The target is the thiamine biosynthesis protein ThiS from Thermodesulfobacteriota.

Target sequence: MDIICNGEQKNISPLTTLQDLALTLGLNPRGIVAELNGKIVEHGSFAEHTLREGDRVELIRFVGGG

Starting antibody Fv, numbered sequentially along each chain: VH: EVQLVESGGGLVQPGGSLRLSCAASGFTIENKDIHWVRQAPGKGLEWVARIYPLVSYARYADSVKGRFTISADTSKNTAYLQMNSLRAEDTAVYYCAKEVVTRKLLGFDVWGQGTLVTVSS VL: DIQMTQSPSSLSASVGDRVTITCRASQDLYDGNNYDLAWYQQKPGKAPKLLIYWASRLQSGVPSRFSGSGSGTDFTLTISSLQPEDFATYYCQQAYDMPWTFGQGTKVEIK

In silico complex, binder last:
Amino acid sequence: MDIICNGEQKNISPLTTLQDLALTLGLNPRGIVAELNGKIVEHGSFAEHTLREGDRVELIRFVGGG
Amino acid sequence: EVQLVESGGGLVQPGGSLRLSCAASGFTIENKDIHWVRQAPGKGLEWVARIYPLVSYARYADSVKGRFTISADTSKNTAYLQMNSLRAEDTAVYYCAKEVVTRKLLGFDVWGQGTLVTVSS
Amino acid sequence: DIQMTQSPSSLSASVGDRVTITCRASQDLYDGNNYDLAWYQQKPGKAPKLLIYWASRLQSGVPSRFSGSGSGTDFTLTISSLQPEDFATYYCQQAYDMPWTFGQGTKVEIK
Repeated sequence: MDIICNGEQKNISPLTTLQDLALTLGLNPRGIVAELNGKIVEHGSFAEHTLREGDRVELIRFVGGG
Repeated sequence: EVQLVESGGGLVQPGGSLRLSCAASGFTIENKDIHWVRQAPGKGLEWVARIYPLVSYARYADSVKGRFTISADTSKNTAYLQMNSLRAEDTAVYYCAKEVVTRKLLGFDVWGQGTLVTVSS
Repeated sequence: DIQMTQSPSSLSASVGDRVTITCRASQDLYDGNNYDLAWYQQKPGKAPKLLIYWASRLQSGVPSRFSGSGSGTDFTLTISSLQPEDFATYYCQQAYDMPWTFGQGTKVEIK
């Protein structure tokens, strides 16, 4: 299924969570925040958010941490 | 007691600038989604901007993009809306509001009392 | 942008009447778990107050005469027995996708 992640289309498997997406992209979930369709999601909740066709995700790194 | 208090409203000429403040008490804004929503006199509600202070992540309505800047100072537990190039249609009561950043909690559960901005010659 | 259309624009009712306000979204508001729709009450000169979230969940401290229902694109706020303090304007709001958008409002006047 297709999503938009940080402005780019990505094809992902069904039942992929925000946690799975972050890890697949080589990101540490504790070092980022997500915006899923406008809603802020903190890393502690990533595993509870299963992505759906057409979802828009922004993965945002903490400012100043590099 | 959880509270938001806006300040900084007033009368300004078209093309002018104002900075609004939204001071929070009873909670820390760093990990809260803070929004500005405005209401023109006798009109409905219009979402303006949001910031998630922890990562300084901001989004804007198209009507204000490029003219307004939302920011936060977590040491003062305060969010700001810098409004530049003001137009008559920006005349409104400006509310700040909090959305809980957990899971899928919905809606603005805490609002300030609002501050009036009048843009007039 | 998701358009939110309320009806009616205004209504007059007597104390004790059942009042129904509708809200229609230009697209389905289901997020996979909940409908991302909220209802607010606003009295003159005051900030909006959250009444209902997730289309049907009553916010803490809101009287039980308020209820929300609906699914997909069509939602309803009901006041089961109108009280004098319910004179206000009511707004629906979607939080499904940015920009967050509100209905035009429904003014409820007490006869």

Every structure and every effect on binding described here is a computed prediction, not a measurement.

What happens when VH p.Val55His is paired with VL p.Tyr30Leu?

Prediction: Computed binding goes down sharply. VH Val55, in CDR-H2, rests against the target's Ile60 and Phe62, while VL Tyr30, in CDR-L1, makes a backbone hydrogen bond with target Arg52. The candidate has no reliable pose. A larger, polar histidine may suit that greasy patch poorly, but either mutation could be responsible.

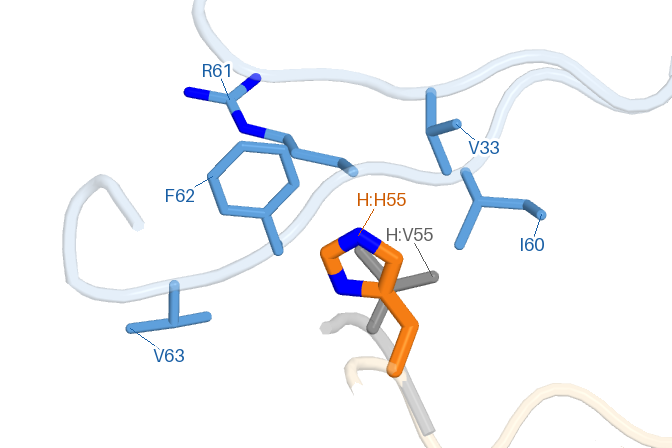
VH p.Val55His near target Val33, Ile60 and Phe62, with the old side chain in gray, the new one in orange and target residues in blue. Throughout, dashed lines are the polar contacts of just the one model drawn; the discussion ignores those that don't recur across predictions.

How does VH p.Tyr57Asp fare, further along CDR-H2?

Prediction: It ranks far worse. Tyr57 hydrogen-bonds to target Glu35 and lays its ring against that residue and Ile60. With aspartate, the antibody cannot be placed with confidence. The likely cost is twofold: the ring's packing disappears, and a negative charge arrives beside a glutamate.

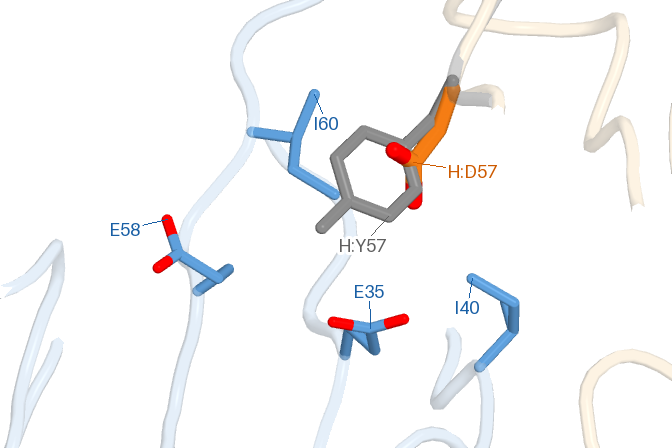
VH p.Tyr57Asp laid onto the earlier design's pose, with target Glu35, Ile40, Glu58 and Ile60.

What about VH p.Asn31Thr together with VH p.Tyr52Ala?

Prediction: The pair is expected to hurt badly. Asn31, in CDR-H1, only grazes target Glu42, whereas Tyr52, in CDR-H2, covers the target's Val33 and Ile40 and hydrogen-bonds to Glu42. No convincing complex emerges. Losing the tyrosine is the likelier cause, though the mutations are not tested apart.

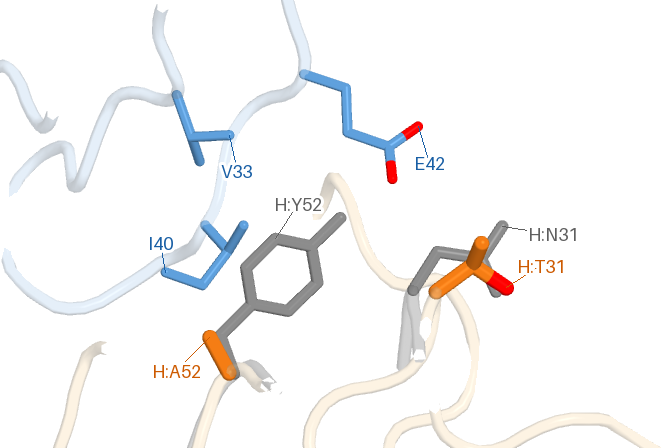
VH p.Tyr52Ala and p.Asn31Thr laid onto the earlier design's pose, with target Val33, Ile40 and Glu42.

What does VL p.Trp100Arg do in CDR-L3?

Prediction: Predicted affinity rises. Tryptophan simply leans on target Gly38, while arginine hydrogen-bonds to its backbone. Glycine leaves the main chain accessible, which probably suits a long hydrogen-bond donor. Nearby, VH Tyr52 gains packing on target Glu42 and VH Tyr57 on Ile40, while VH Val101 shifts from those two residues to Lys39. This candidate becomes the running best.

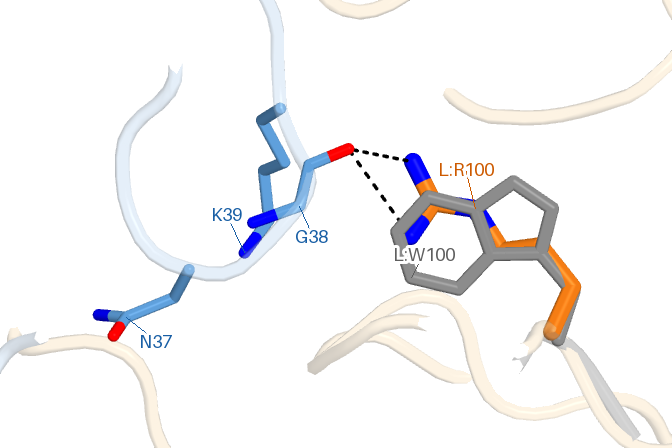
VL p.Trp100Arg with target Asn37, Gly38 and Lys39.

How does the design respond to VH p.Leu106Asp in CDR-H3?

Prediction: It ranks better. Leucine has no lasting contact with the target, but aspartate forms a salt bridge with target Lys39, a plausible source of the gain. VL Asp31 also pairs with that lysine, VL Tyr96 hydrogen-bonds to target Asn37, and VH Val101 moves back to Ile40. Backbone hydrogen bonds from VL Asp31 to target Arg52 and from VL Ala95 to Lys39 are lost. The mutation joins the running best.

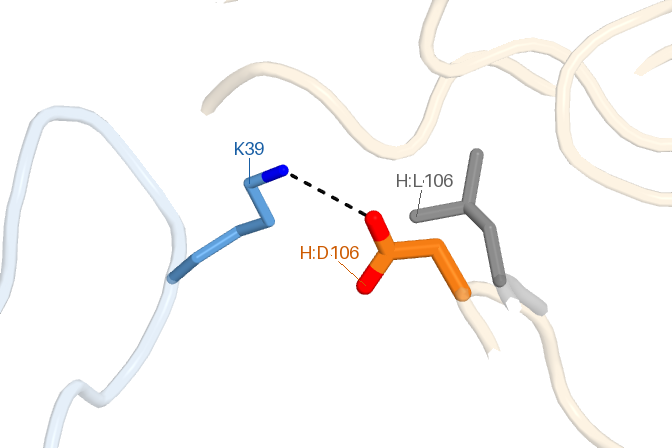
VH p.Leu106Asp with target Lys39.

What follows from VL p.Tyr96Trp in CDR-L3?

Prediction: Predicted affinity falls steeply. Tyr96 packs against target Asn37, hydrogen-bonds to it and pairs backbone to backbone with Gly38. Tryptophan gives all this up and lies against target Arg56, perhaps because its larger ring does not fit the same spot. The backbone bond to target Arg52 also passes from VL Tyr30 to VL Asp31, and VH Arg103 stops packing on target Glu48.

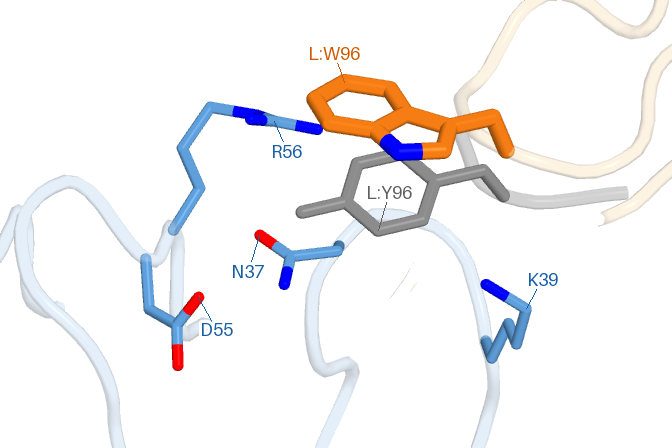
VL p.Tyr96Trp with target Asn37, Lys39, Asp55 and Arg56.

Where does VH p.Tyr52Ser with VL p.Tyr96Ile lead?

Prediction: This candidate ranks much worse. It has no trustworthy pose, having lost both the VH ring over target Val33, Ile40 and Glu42 and the VL ring at Asn37. The blame cannot be divided, but the result fits the earlier signs that both sites favor tyrosine's combination of flat surface and hydroxyl.

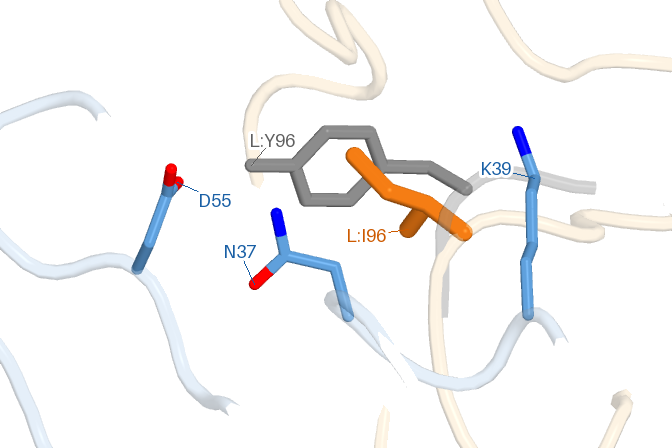
VL p.Tyr96Ile with target Asn37, Lys39 and Asp55.

What is the effect of VH p.Arg59Ile in CDR-H2?

Prediction: Computed binding drops a long way. Arg59 forms a salt bridge with target Glu35, and with isoleucine the binding mode becomes uncertain. A short hydrocarbon side chain cannot replace that charge. VH Arg50 also pairs with Glu35 in the starting design, but apparently cannot make up for the loss.

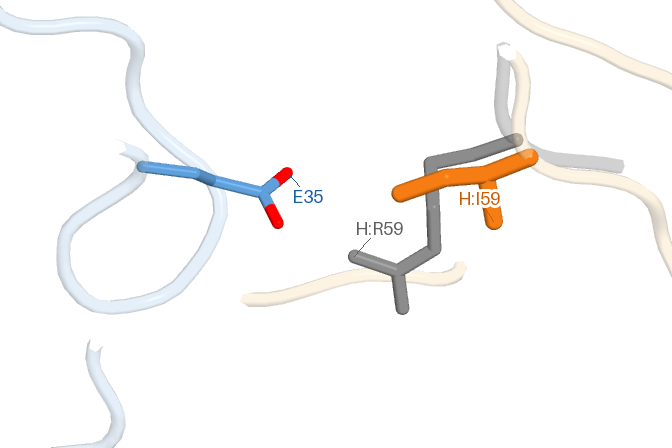
VH p.Arg59Ile with target Glu35.

And VH p.Arg103His, in CDR-H3?

Prediction: Predicted affinity holds about level. Arginine packs against and forms a salt bridge with Glu48, on a target helix. Histidine instead packs on and hydrogen-bonds to the neighboring target His49. Either the new contact compensates or the salt bridge contributes little. The running best keeps arginine.

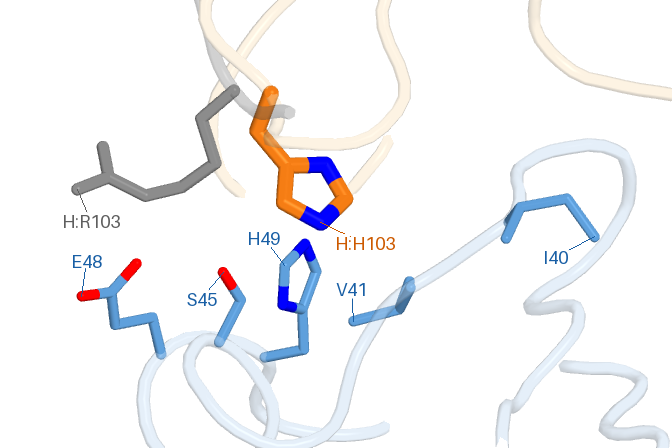
VH p.Arg103His with target Ser45, Glu48 and His49.

How do VH p.Arg103Leu and VL p.Gly32Lys work in combination?

Prediction: They are expected to hurt considerably. VH Leu103 only brushes target Glu48 and His49. In CDR-L1, Lys32 presses against target Arg52, which glycine scarcely reached, bringing like charges together. VL Tyr30 loses its backbone bond to Arg52, and VL Tyr96 loses its hold on target Asn37. Since histidine was tolerated at VH 103, the missing salt bridge alone is an unlikely explanation, but either mutation may contribute.

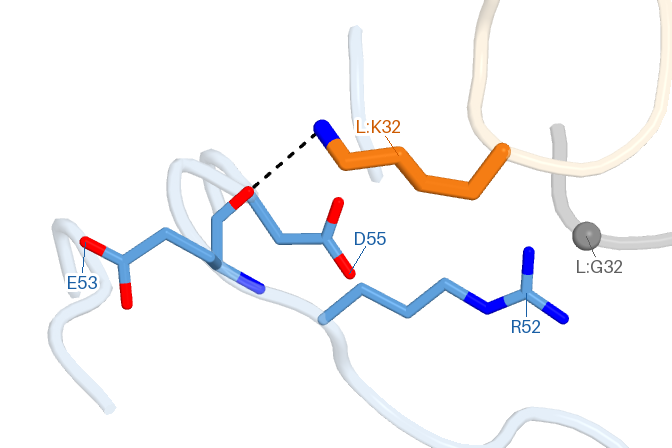
VL p.Gly32Lys with target Arg52, Glu53 and Asp55.

What comes of VH p.Asp33Asn plus VL p.Asp97Gly?

Prediction: Computed binding goes up. In CDR-H1, Asn33 settles against target Ile40, which aspartate hardly met, and a neutral side chain is plausibly easier to bury there. In CDR-L3, Gly97 gives up a salt bridge with target Arg56 and only skims Gly38. VH Arg50 also gains a hydrogen bond to the Gly38 backbone. The credit cannot be split, and both mutations enter the running best.

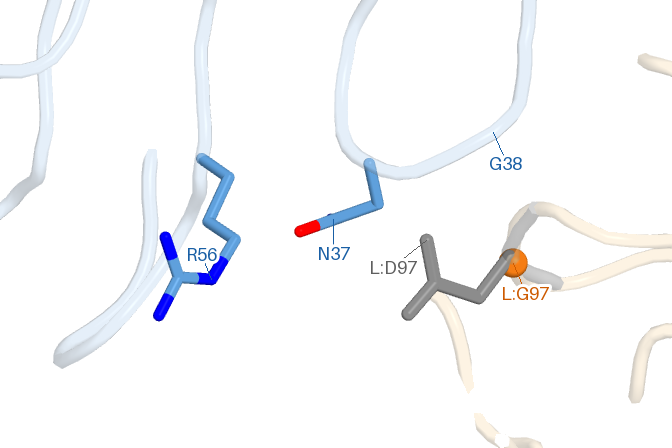
VL p.Asp97Gly with target Asn37, Gly38 and Arg56.

What if VL p.Gly97Asp puts the aspartate back, alongside VH p.Leu105Ile?

Prediction: The ranking barely moves. The salt bridge with target Arg56 returns, while neither residue at VH 105, in CDR-H3, keeps a steady contact. That bridge seems dispensable, which hints that VH Asn33 mattered more in the previous gain. Neither mutation is kept.

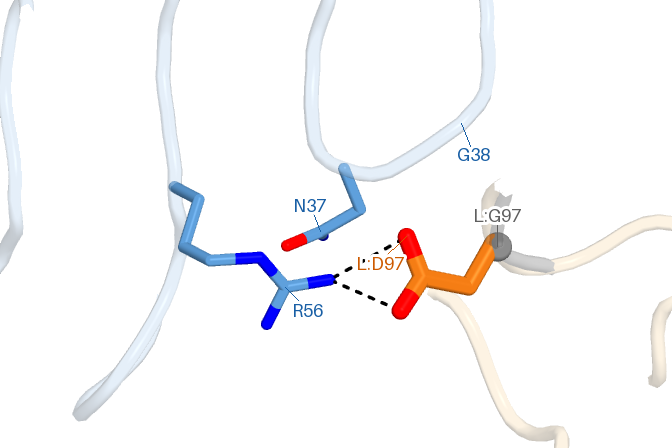
VL p.Gly97Asp with target Asn37, Gly38 and Arg56.

How does VH p.Asn33Leu with VL p.Tyr35Asn compare?

Prediction: Computed binding is essentially unchanged. Leucine packs against target Ile40 as asparagine does, and VL 35, in CDR-L1, makes no persistent contact before or after. Extra hydrophobicity at VH 33 brings no evident benefit, so the running best stands.

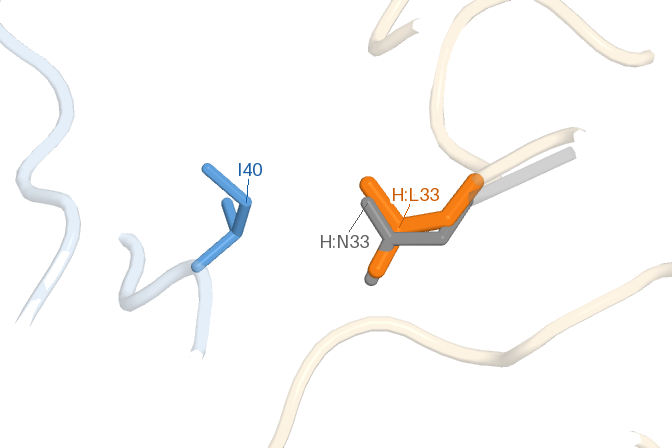
VH p.Asn33Leu with target Ile40.

What happens with VH p.Leu105Glu and VL p.Asn33Ser?

Prediction: The pair is expected to help. Neither new residue holds a stable target contact, and the faint touch of VL Asn33, in CDR-L1, on target Glu48 disappears. The changes center on target Lys39: VH Val101 and VL Asp36 now pack against it, while VL Asp31 loses its salt bridge. These contacts do not clearly explain the gain. Both mutations are carried into the running best.

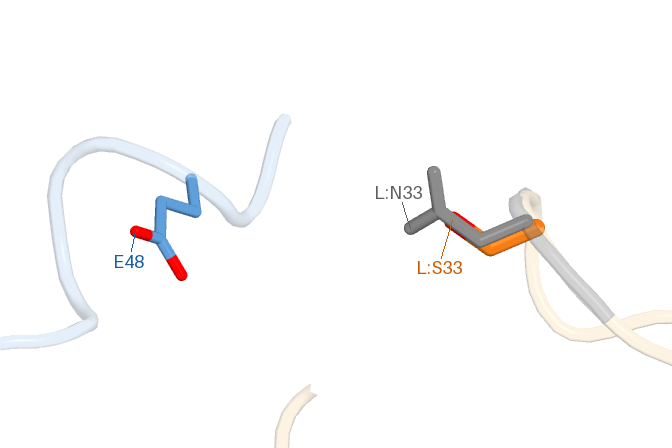
VL p.Asn33Ser with target Glu48.

What does VH p.Glu30Ile do in CDR-H1?

Prediction: It ranks about the same. Neither side chain engages the target steadily, which probably explains why swapping a charge for a hydrocarbon matters so little. Glutamate stays.

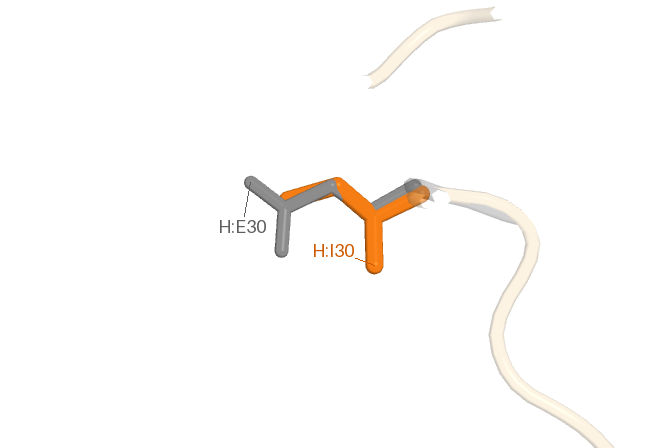
VH p.Glu30Ile, with no target residue close enough to be drawn.

How about VH p.Arg103Lys?

Prediction: Predicted affinity stays much as it was. Lysine preserves the salt bridge with target Glu48, though not arginine's packing against it. Together with the histidine result, this suggests that the position accepts several long or polar basic side chains. Arginine remains in the running best.

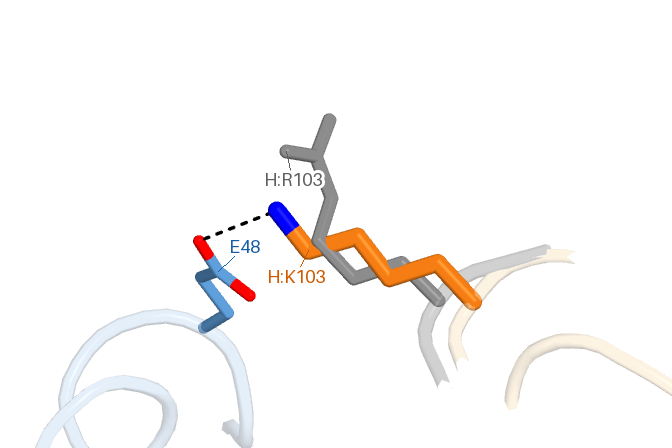
VH p.Arg103Lys with target Glu48.

What does VH p.Asn33Leu give when joined by VL p.Ala95Thr?

Prediction: Predicted affinity falls. Leucine again packs on target Ile40. In CDR-L3, Thr95 makes a backbone hydrogen bond with target Lys39, which alanine only grazes, but VH Val101 loses its packing on that lysine. Leucine appeared harmless earlier, in a different background, so suspicion leans toward the branched threonine disturbing the fit around Lys39.

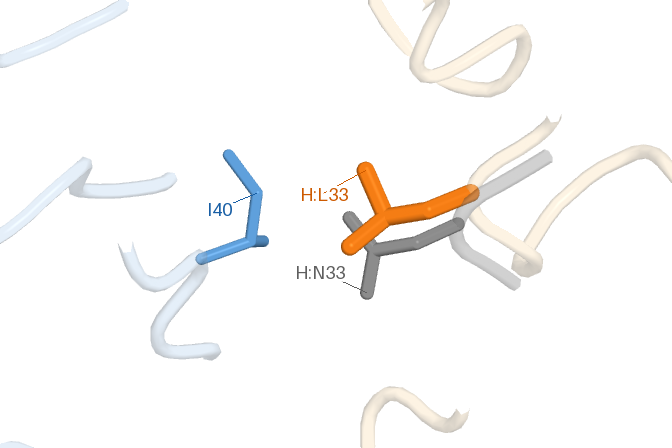
VH p.Asn33Leu with target Ile40.

What is the result of VL p.Ala95Asp with VL p.Arg100Tyr?

Prediction: The candidate ranks far worse. No dependable pose is found. Tyrosine removes the arginine that bonds to the target's Gly38 backbone, and aspartate puts a larger, charged group where alanine sat beside target Lys39. Opposite charges might look attractive there, but space may be short. Either mutation could account for the loss.

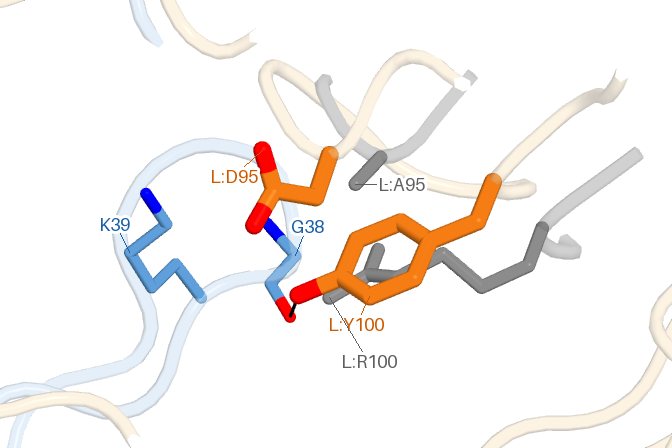
VL p.Arg100Tyr and p.Ala95Asp with target Gly38 and Lys39.

The best design overall carries VH p.Asp33Asn, p.Leu105Glu and p.Leu106Asp with VL p.Asn33Ser, p.Asp97Gly and p.Trp100Arg. It ranks far better than the starting antibody, and its modelled interface is confident.

Final sequence: VH: EVQLVESGGGLVQPGGSLRLSCAASGFTIENKNIHWVRQAPGKGLEWVARIYPLVSYARYADSVKGRFTISADTSKNTAYLQMNSLRAEDTAVYYCAKEVVTRKEDGFDVWGQGTLVTVSS VL: DIQMTQSPSSLSASVGDRVTITCRASQDLYDGSNYDLAWYQQKPGKAPKLLIYWASRLQSGVPSRFSGSGSGTDFTLTISSLQPEDFATYYCQQAYGMPRTFGQGTKVEIK

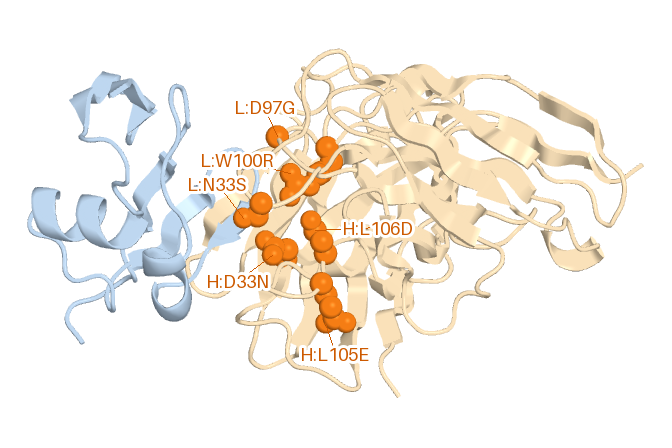
The whole final complex, with the target in pale blue, the binder in pale orange and side chains that differ from the start as orange spheres.

The predictions favor a binder that covers the target's hydrophobic patch of Val33, Ile40, Ile60 and Phe62 while satisfying the polar groups around it. CDR-H2 does much of this work. Leu54 and Val55 supply nonpolar packing, and Tyr52 and Tyr57 combine ring contacts with hydrogen bonds to target Glu42 and Glu35. That Glu35 also calls for positive partners, VH Arg50 and Arg59, while an uncharged residue at VH 33 appears to suit target Ile40.

Along the target's Asn37 to Lys39 stretch, the favored arrangement is tyrosine at VL 96, arginine at VL 100 reaching the Gly38 backbone, and aspartates at VH 106 and VL 36 around Lys39. VH 103 accepts arginine, lysine or histidine, and the salt bridge to target Arg56 looks optional.

The predictions argue against replacing the tyrosines at VH 52, VH 57 and VL 96, removing VH Arg59, or placing an acid beside target Glu35. Less certainly, because those mutations came in pairs, they also disfavor histidine at VH 55, anything larger than alanine at VL 95, and a positive charge next to target Arg52.